# A minibinder against a Bacillus protein tyrosine phosphatase

Target, a protein tyrosine phosphatase from Bacillus: MNRPCNDDVTQIFDWLYLGGVKNTRKTLPKVDVWYDFKCDSREPKNLNIPESLIVHHIPFDDGDLEAALPIWNRCFTEILEYKNSGKTVFISCYEGVSRSAVLTLWLCCEQLNSFEEAMKHLKKNRNIYPDKQFSPFIEKLKERYQ

Starting binder: QLLYEFFKAFDPYKERYYRRNGGDDDDDYVPVLKPFYKYMKDYLKALKKAAKAAGADNFLDWLIDLAFEQQ

All structures and binding outcomes here are computed predictions, with no measured affinities behind them.

## The binder's C-terminal end and the target's E66

The binder bearing K48N and Q71E was predicted to engage the target far less tightly than the starting design, which served as the first template. Binder K48 had formed a salt bridge with target E66, while binder Q71 had hydrogen-bonded to target N73 and T77 and rested against F76 and W106. The variant could not be placed reliably, but neutral asparagine cannot supply a salt bridge, and glutamate lacks glutamine's hydrogen-bond donor.

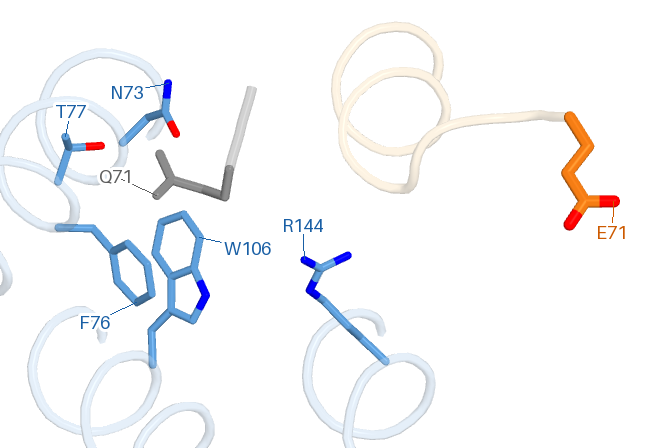
Q71E overlaid on the template's pose near target N73, F76, T77 and W106, with the old side chain gray, the new one orange and target residues blue. Only one of the repeated predictions is pictured each time, with dashes for its possible hydrogen bonds; the text follows the consensus of the predictions, so the two can differ.

With F68I and Q71R, the binder was expected to bind less avidly than the template. F68, on the binder's third helix, had lain against target W106, F137, K140, L141 and R144. The new pose was uncertain; branched isoleucine may have fitted that patch poorly, or arginine may have been repelled by its basic residues.

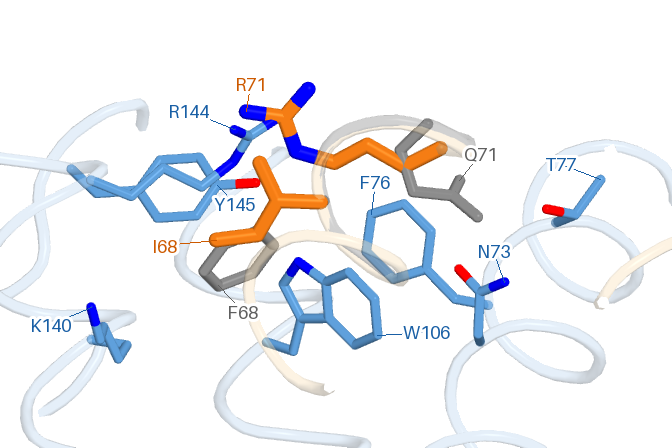
Q71R and F68I overlaid on the template's pose near target N73, W106, K140 and R144.

The F59M and F68M variant formed a much weaker predicted complex. Both changes replaced rigid rings with flexible chains, one beside target E66 and the other at the W106 patch. With no dependable pose, neither could be singled out.

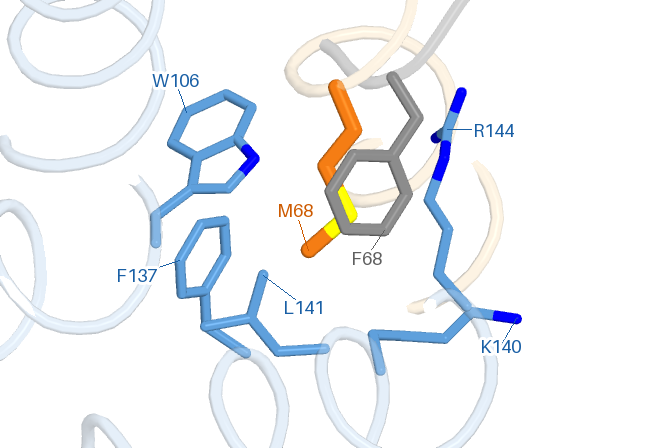
F68M with target W106, F137, K140, L141 and R144.

## From R74 to the target's P50 loop

Engineered into the template, Y4E and E69K roughly preserved predicted binding. Binder Y4 had only grazed target R74 and T77, and glutamate still grazed R74. Position 69 made no lasting contact with either charge, so both sites seemed peripheral, and the template was retained.

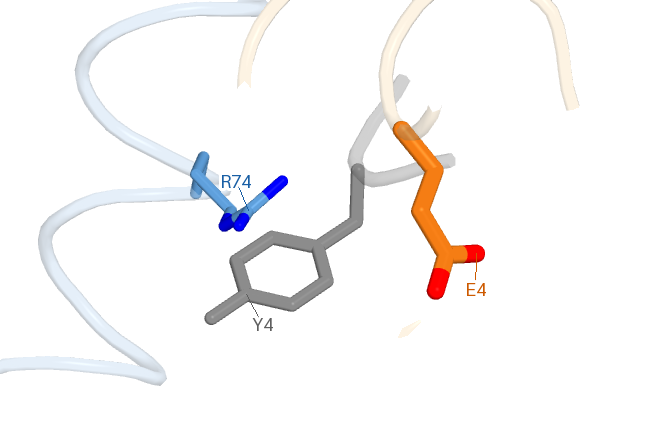
Y4E near target R74, with the old binder overlaid on the new pose.

P12G and R20K rendered the binder less potent in the prediction. In its first helix, P12 had brushed target R74, and R20 had hydrogen-bonded to the backbone of target P50 and E51. The variant's placement was unclear. Lysine keeps the charge but has fewer donors, and glycine may have loosened the helix.

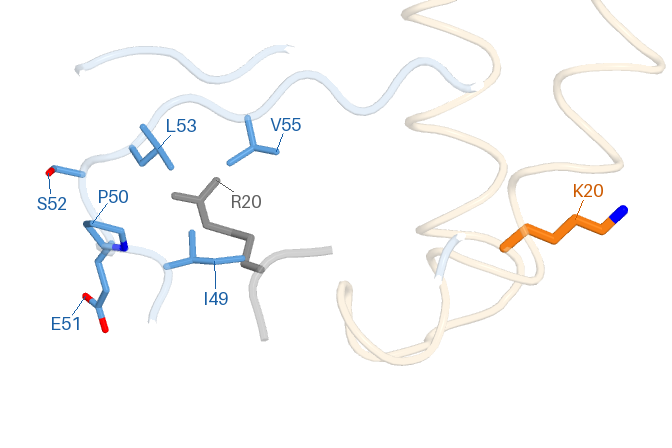
R20K overlaid on the template's pose near target I49, P50 and E51.

Y17L and Q71A left predicted binding about where it was, and were not kept. Binder L17 settled against target H57 and P59, where tyrosine had just skimmed H57, and binder R20 picked up target I49. A71 still touched target F76 and W106 but lost glutamine's hydrogen bonds. Those bonds were apparently dispensable, unless the new nonpolar contacts compensated.

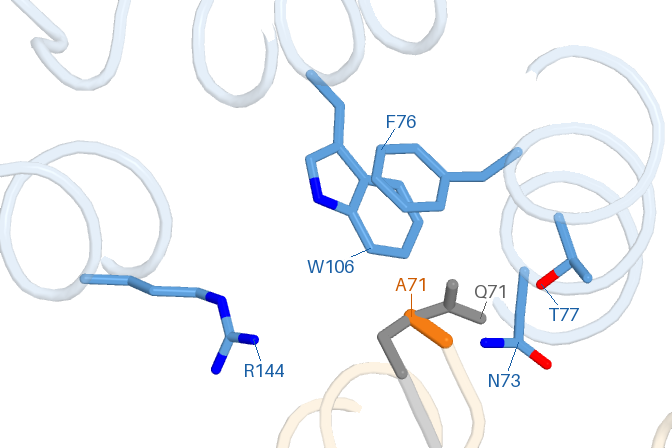
Q71A with target N73, F76, T77 and W106.

## Around the target's L65, E66 and P59

The binder bearing F59I and L60I was predicted to hold the target far less tightly than the template. Both original residues had leaned on target E66, and L60 on L65 too. No trustworthy pose emerged, though adjacent β-branched side chains could have strained the binder's third helix or spoiled its fit.

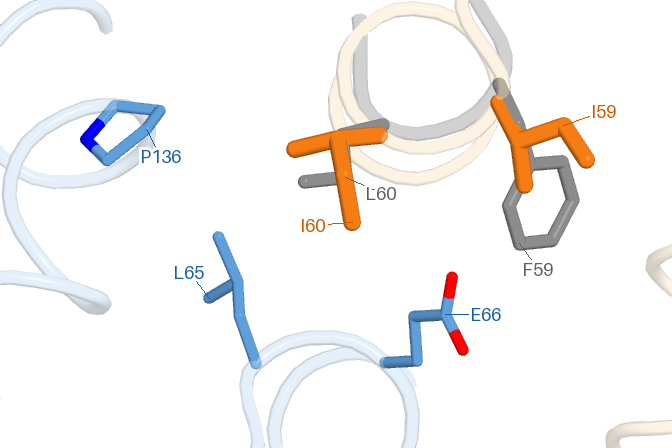
L60I and F59I with target L65, E66 and P136.

With D28N and L44W, the binder was expected to bind much less avidly. Its loop residue D28 had no stable target contact, whereas L44, on the second helix, sat against target E66. Crowding by tryptophan seemed the likelier cause, although the variant could not be positioned with confidence.

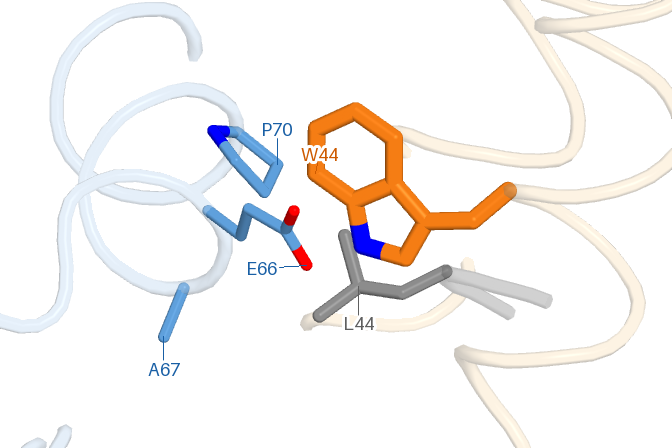
L44W with target E66, A67 and P70.

The Y17F, F36V and Q71W variant gave a weaker predicted complex, with an uncertain pose. Y17F removed a hydroxyl from a marginal contact with target H57, F36V shrank the side chain covering target I58 and P59, and Q71W put a bulky ring at the polar site by target N73 and T77. Their effects could not be separated.

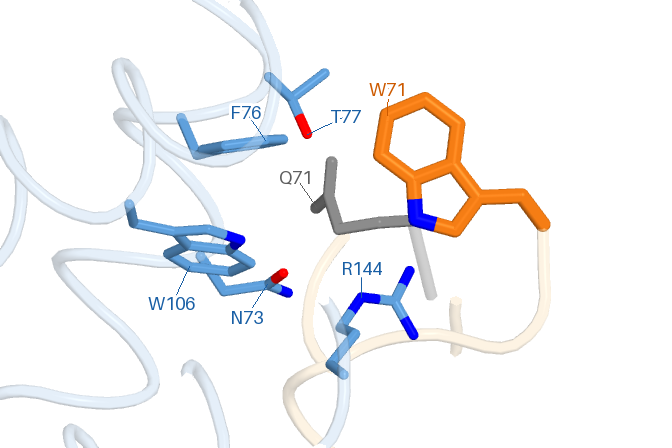
Q71W overlaid on the template's pose near target N73, F76, T77 and W106.

Introduced together, R20D and K48Y loosened predicted binding. Again the pose was unresolved, but aspartate cannot donate arginine's hydrogen bonds to the backbone of target P50 and E51, and tyrosine cannot replace lysine's charge beside target E66.

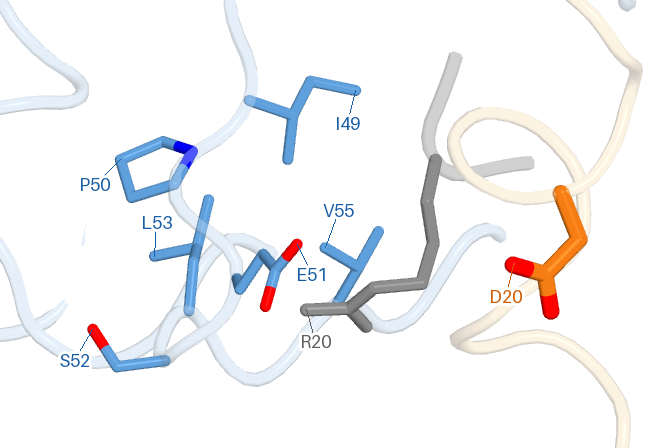
R20D overlaid on the template's pose near target I49, P50 and E51.

## The target's H56–P59 stretch and neighboring helices

F7S and K14L made the binder more potent in the prediction, and this variant became the template. Binder F7 had lain against target I71 and R74; serine stayed by R74 and added a backbone-mediated hydrogen bond to it. L14 reached target I58, giving a nonpolar contact where lysine had made no steady one. Binder M40 also gained target A67, while binder Y37 lost P59. Either change could have driven the gain.

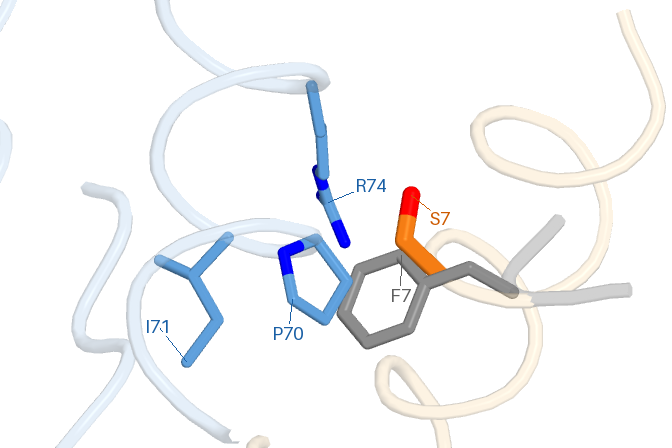
F7S with target P70, I71 and R74.

Y18F and I64L sharply weakened predicted binding. Binder position 18 kept its contact with target H57, and L64 kept target L69, P136 and F137 but lost K140. Elsewhere, binder Y43 left target P70 as binder F6 met it, and binder L60 left E66. Leucine's different branching may have unsettled the third helix, but these modest shifts hardly explained so large a drop.

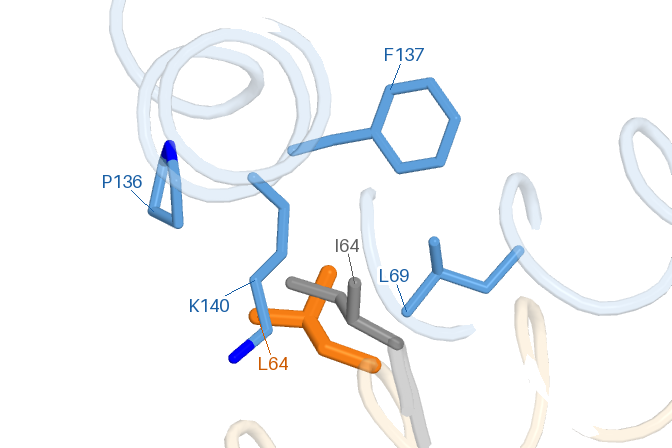
I64L with target L69, P136, F137 and K140.

The binder bearing E15D, Y29M and F36Y was predicted to engage the target more tightly, and replaced the template. Binder Y36 kept the ring's contact with target P59 and added a hydrogen bond to its backbone, a plausible but unisolated source of the gain. M29 touched target S41 and R42 as tyrosine had, and position 15 remained without a steady partner. Binder F10 took up target I71 as binder M40 released it.

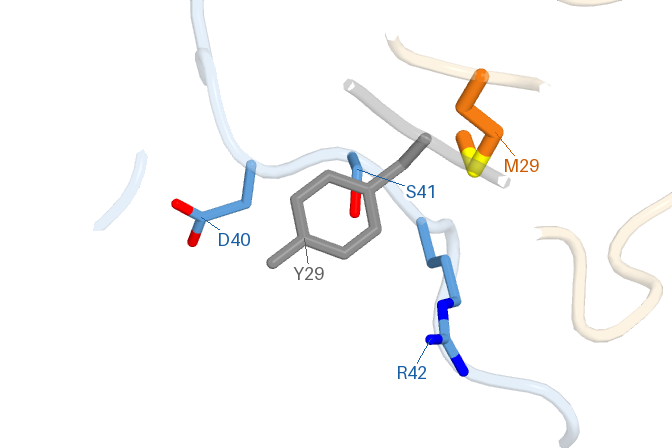
Y29M with target D40, S41 and R42.

With K48Y and L60Y, the binder was expected to bind far less avidly than the template. Y48 lost the salt bridge to target E66, and Y60 abandoned E66 for target L69 and P136 while keeping L65. The whole binder shifted, and its S7 lost the hydrogen bond to target R74. New contacts, including a salt bridge from binder D61 to target K140, evidently did not compensate.

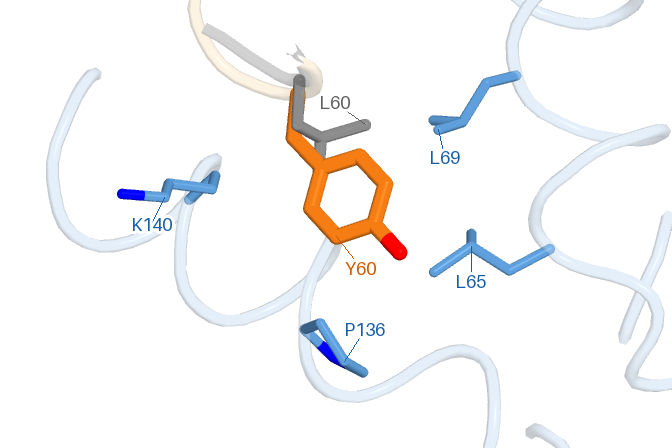
L60Y with target L65, L69, P136 and K140, the old binder overlaid on the new pose.

The K8D and F68L variant formed a tighter predicted complex and became the template. Binder D8 removed a positive charge from beside target R74, but traded a salt bridge with target E78 for a like-charge approach. L68 retained target W106, F137 and K140, lost L141, and made a backbone-mediated hydrogen bond with R144. Binder D11 gained a hydrogen bond to target H56, while binder Y4 lost contacts. With these mixed trades, neither change could be credited alone.

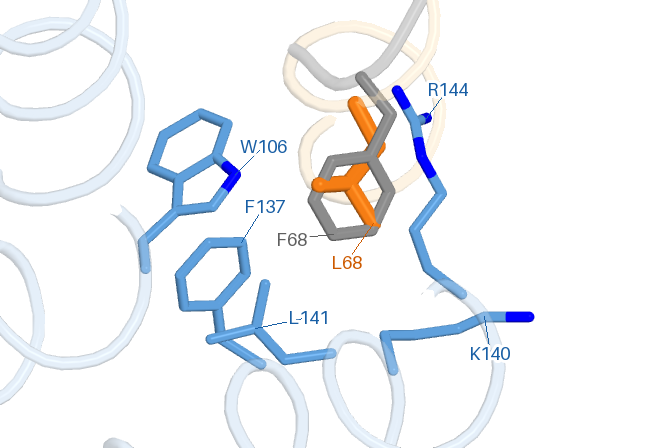
F68L with target W106, F137, K140, L141 and R144.

## Beside the target's A67

Engineered into the template, M29Y and M40Q greatly loosened predicted binding. Binder M29 had by now no steady contact, and tyrosine only brushed target S41. M40 had rested on target A67, whereas glutamine merely skimmed P59, F60, A67 and I71. Binder Y36 also lost target I58, and L60 lost E66. A polar amide probably suited this nonpolar surface poorly.

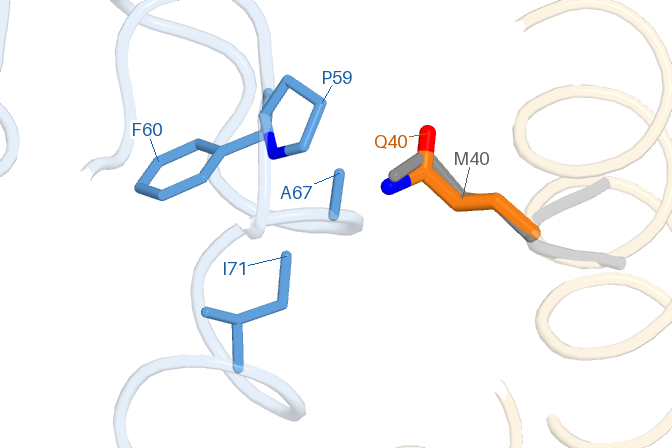
M40Q with target P59, F60, A67 and I71.

D11A and M40Q rendered the binder much less potent in the prediction. Alanine gave up D11's salt bridge with target R74 and its hydrogen bond to H56. Q40 hydrogen-bonded to the backbone of target P59 but left A67, and the binder shifted, losing its S7 bond to R74. Both M40Q variants thus fared badly, though neither tested that change alone.

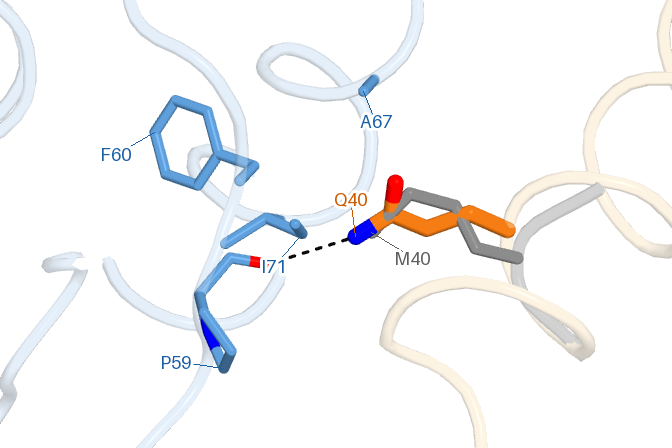
M40Q, in the variant also carrying D11A, with target P59, F60, A67 and I71.

## What the target wants from a binder

The best design carried F7S, K8D, K14L, E15D, Y29M, F36Y and F68L. It had a confidently modelled interface and was predicted to bind far better than the start.

Final binder: QLLYEFSDAFDPYLDRYYRRNGGDDDDDMVPVLKPYYKYMKDYLKALKKAAKAAGADNFLDWLIDLALEQQ

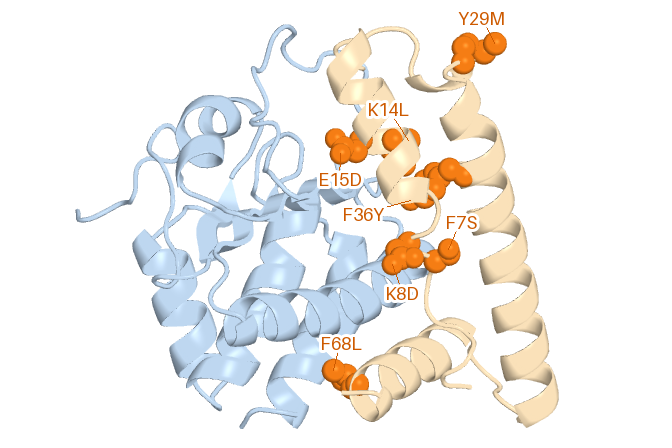
The final complex, with the target pale blue, the binder pale orange and changed side chains as orange spheres.

Since changes always came in groups, these preferences are inferences. The predictions favored nonpolar cover of the target's L65–P70 stretch by binder M40, Y43, L44, F59, L60 and L63. They also favored I64 against target L69, P136 and F137, and leucine or phenylalanine at binder position 68 against target W106. Along target H57–P59, they favored binder L14, Y18 and Y36, the last adding a backbone hydrogen bond.

Complementary charges framed these surfaces in the favored models: binder K48 with target E66, D11 with R74, and the untested D65 with K140. A small serine at binder position 7 suited target R74, while positions 4 and 69 seemed permissive.

The predictions disfavored variants that removed the charge at binder position 11 or 48, replaced R20, put glutamine at 40, put bulky rings at 44 or 60, or placed a charged or bulky residue at 71. Even conservative swaps at 59, 60 and 64 accompanied large predicted losses, suggesting that this surface reads side-chain shape as well as hydrophobicity.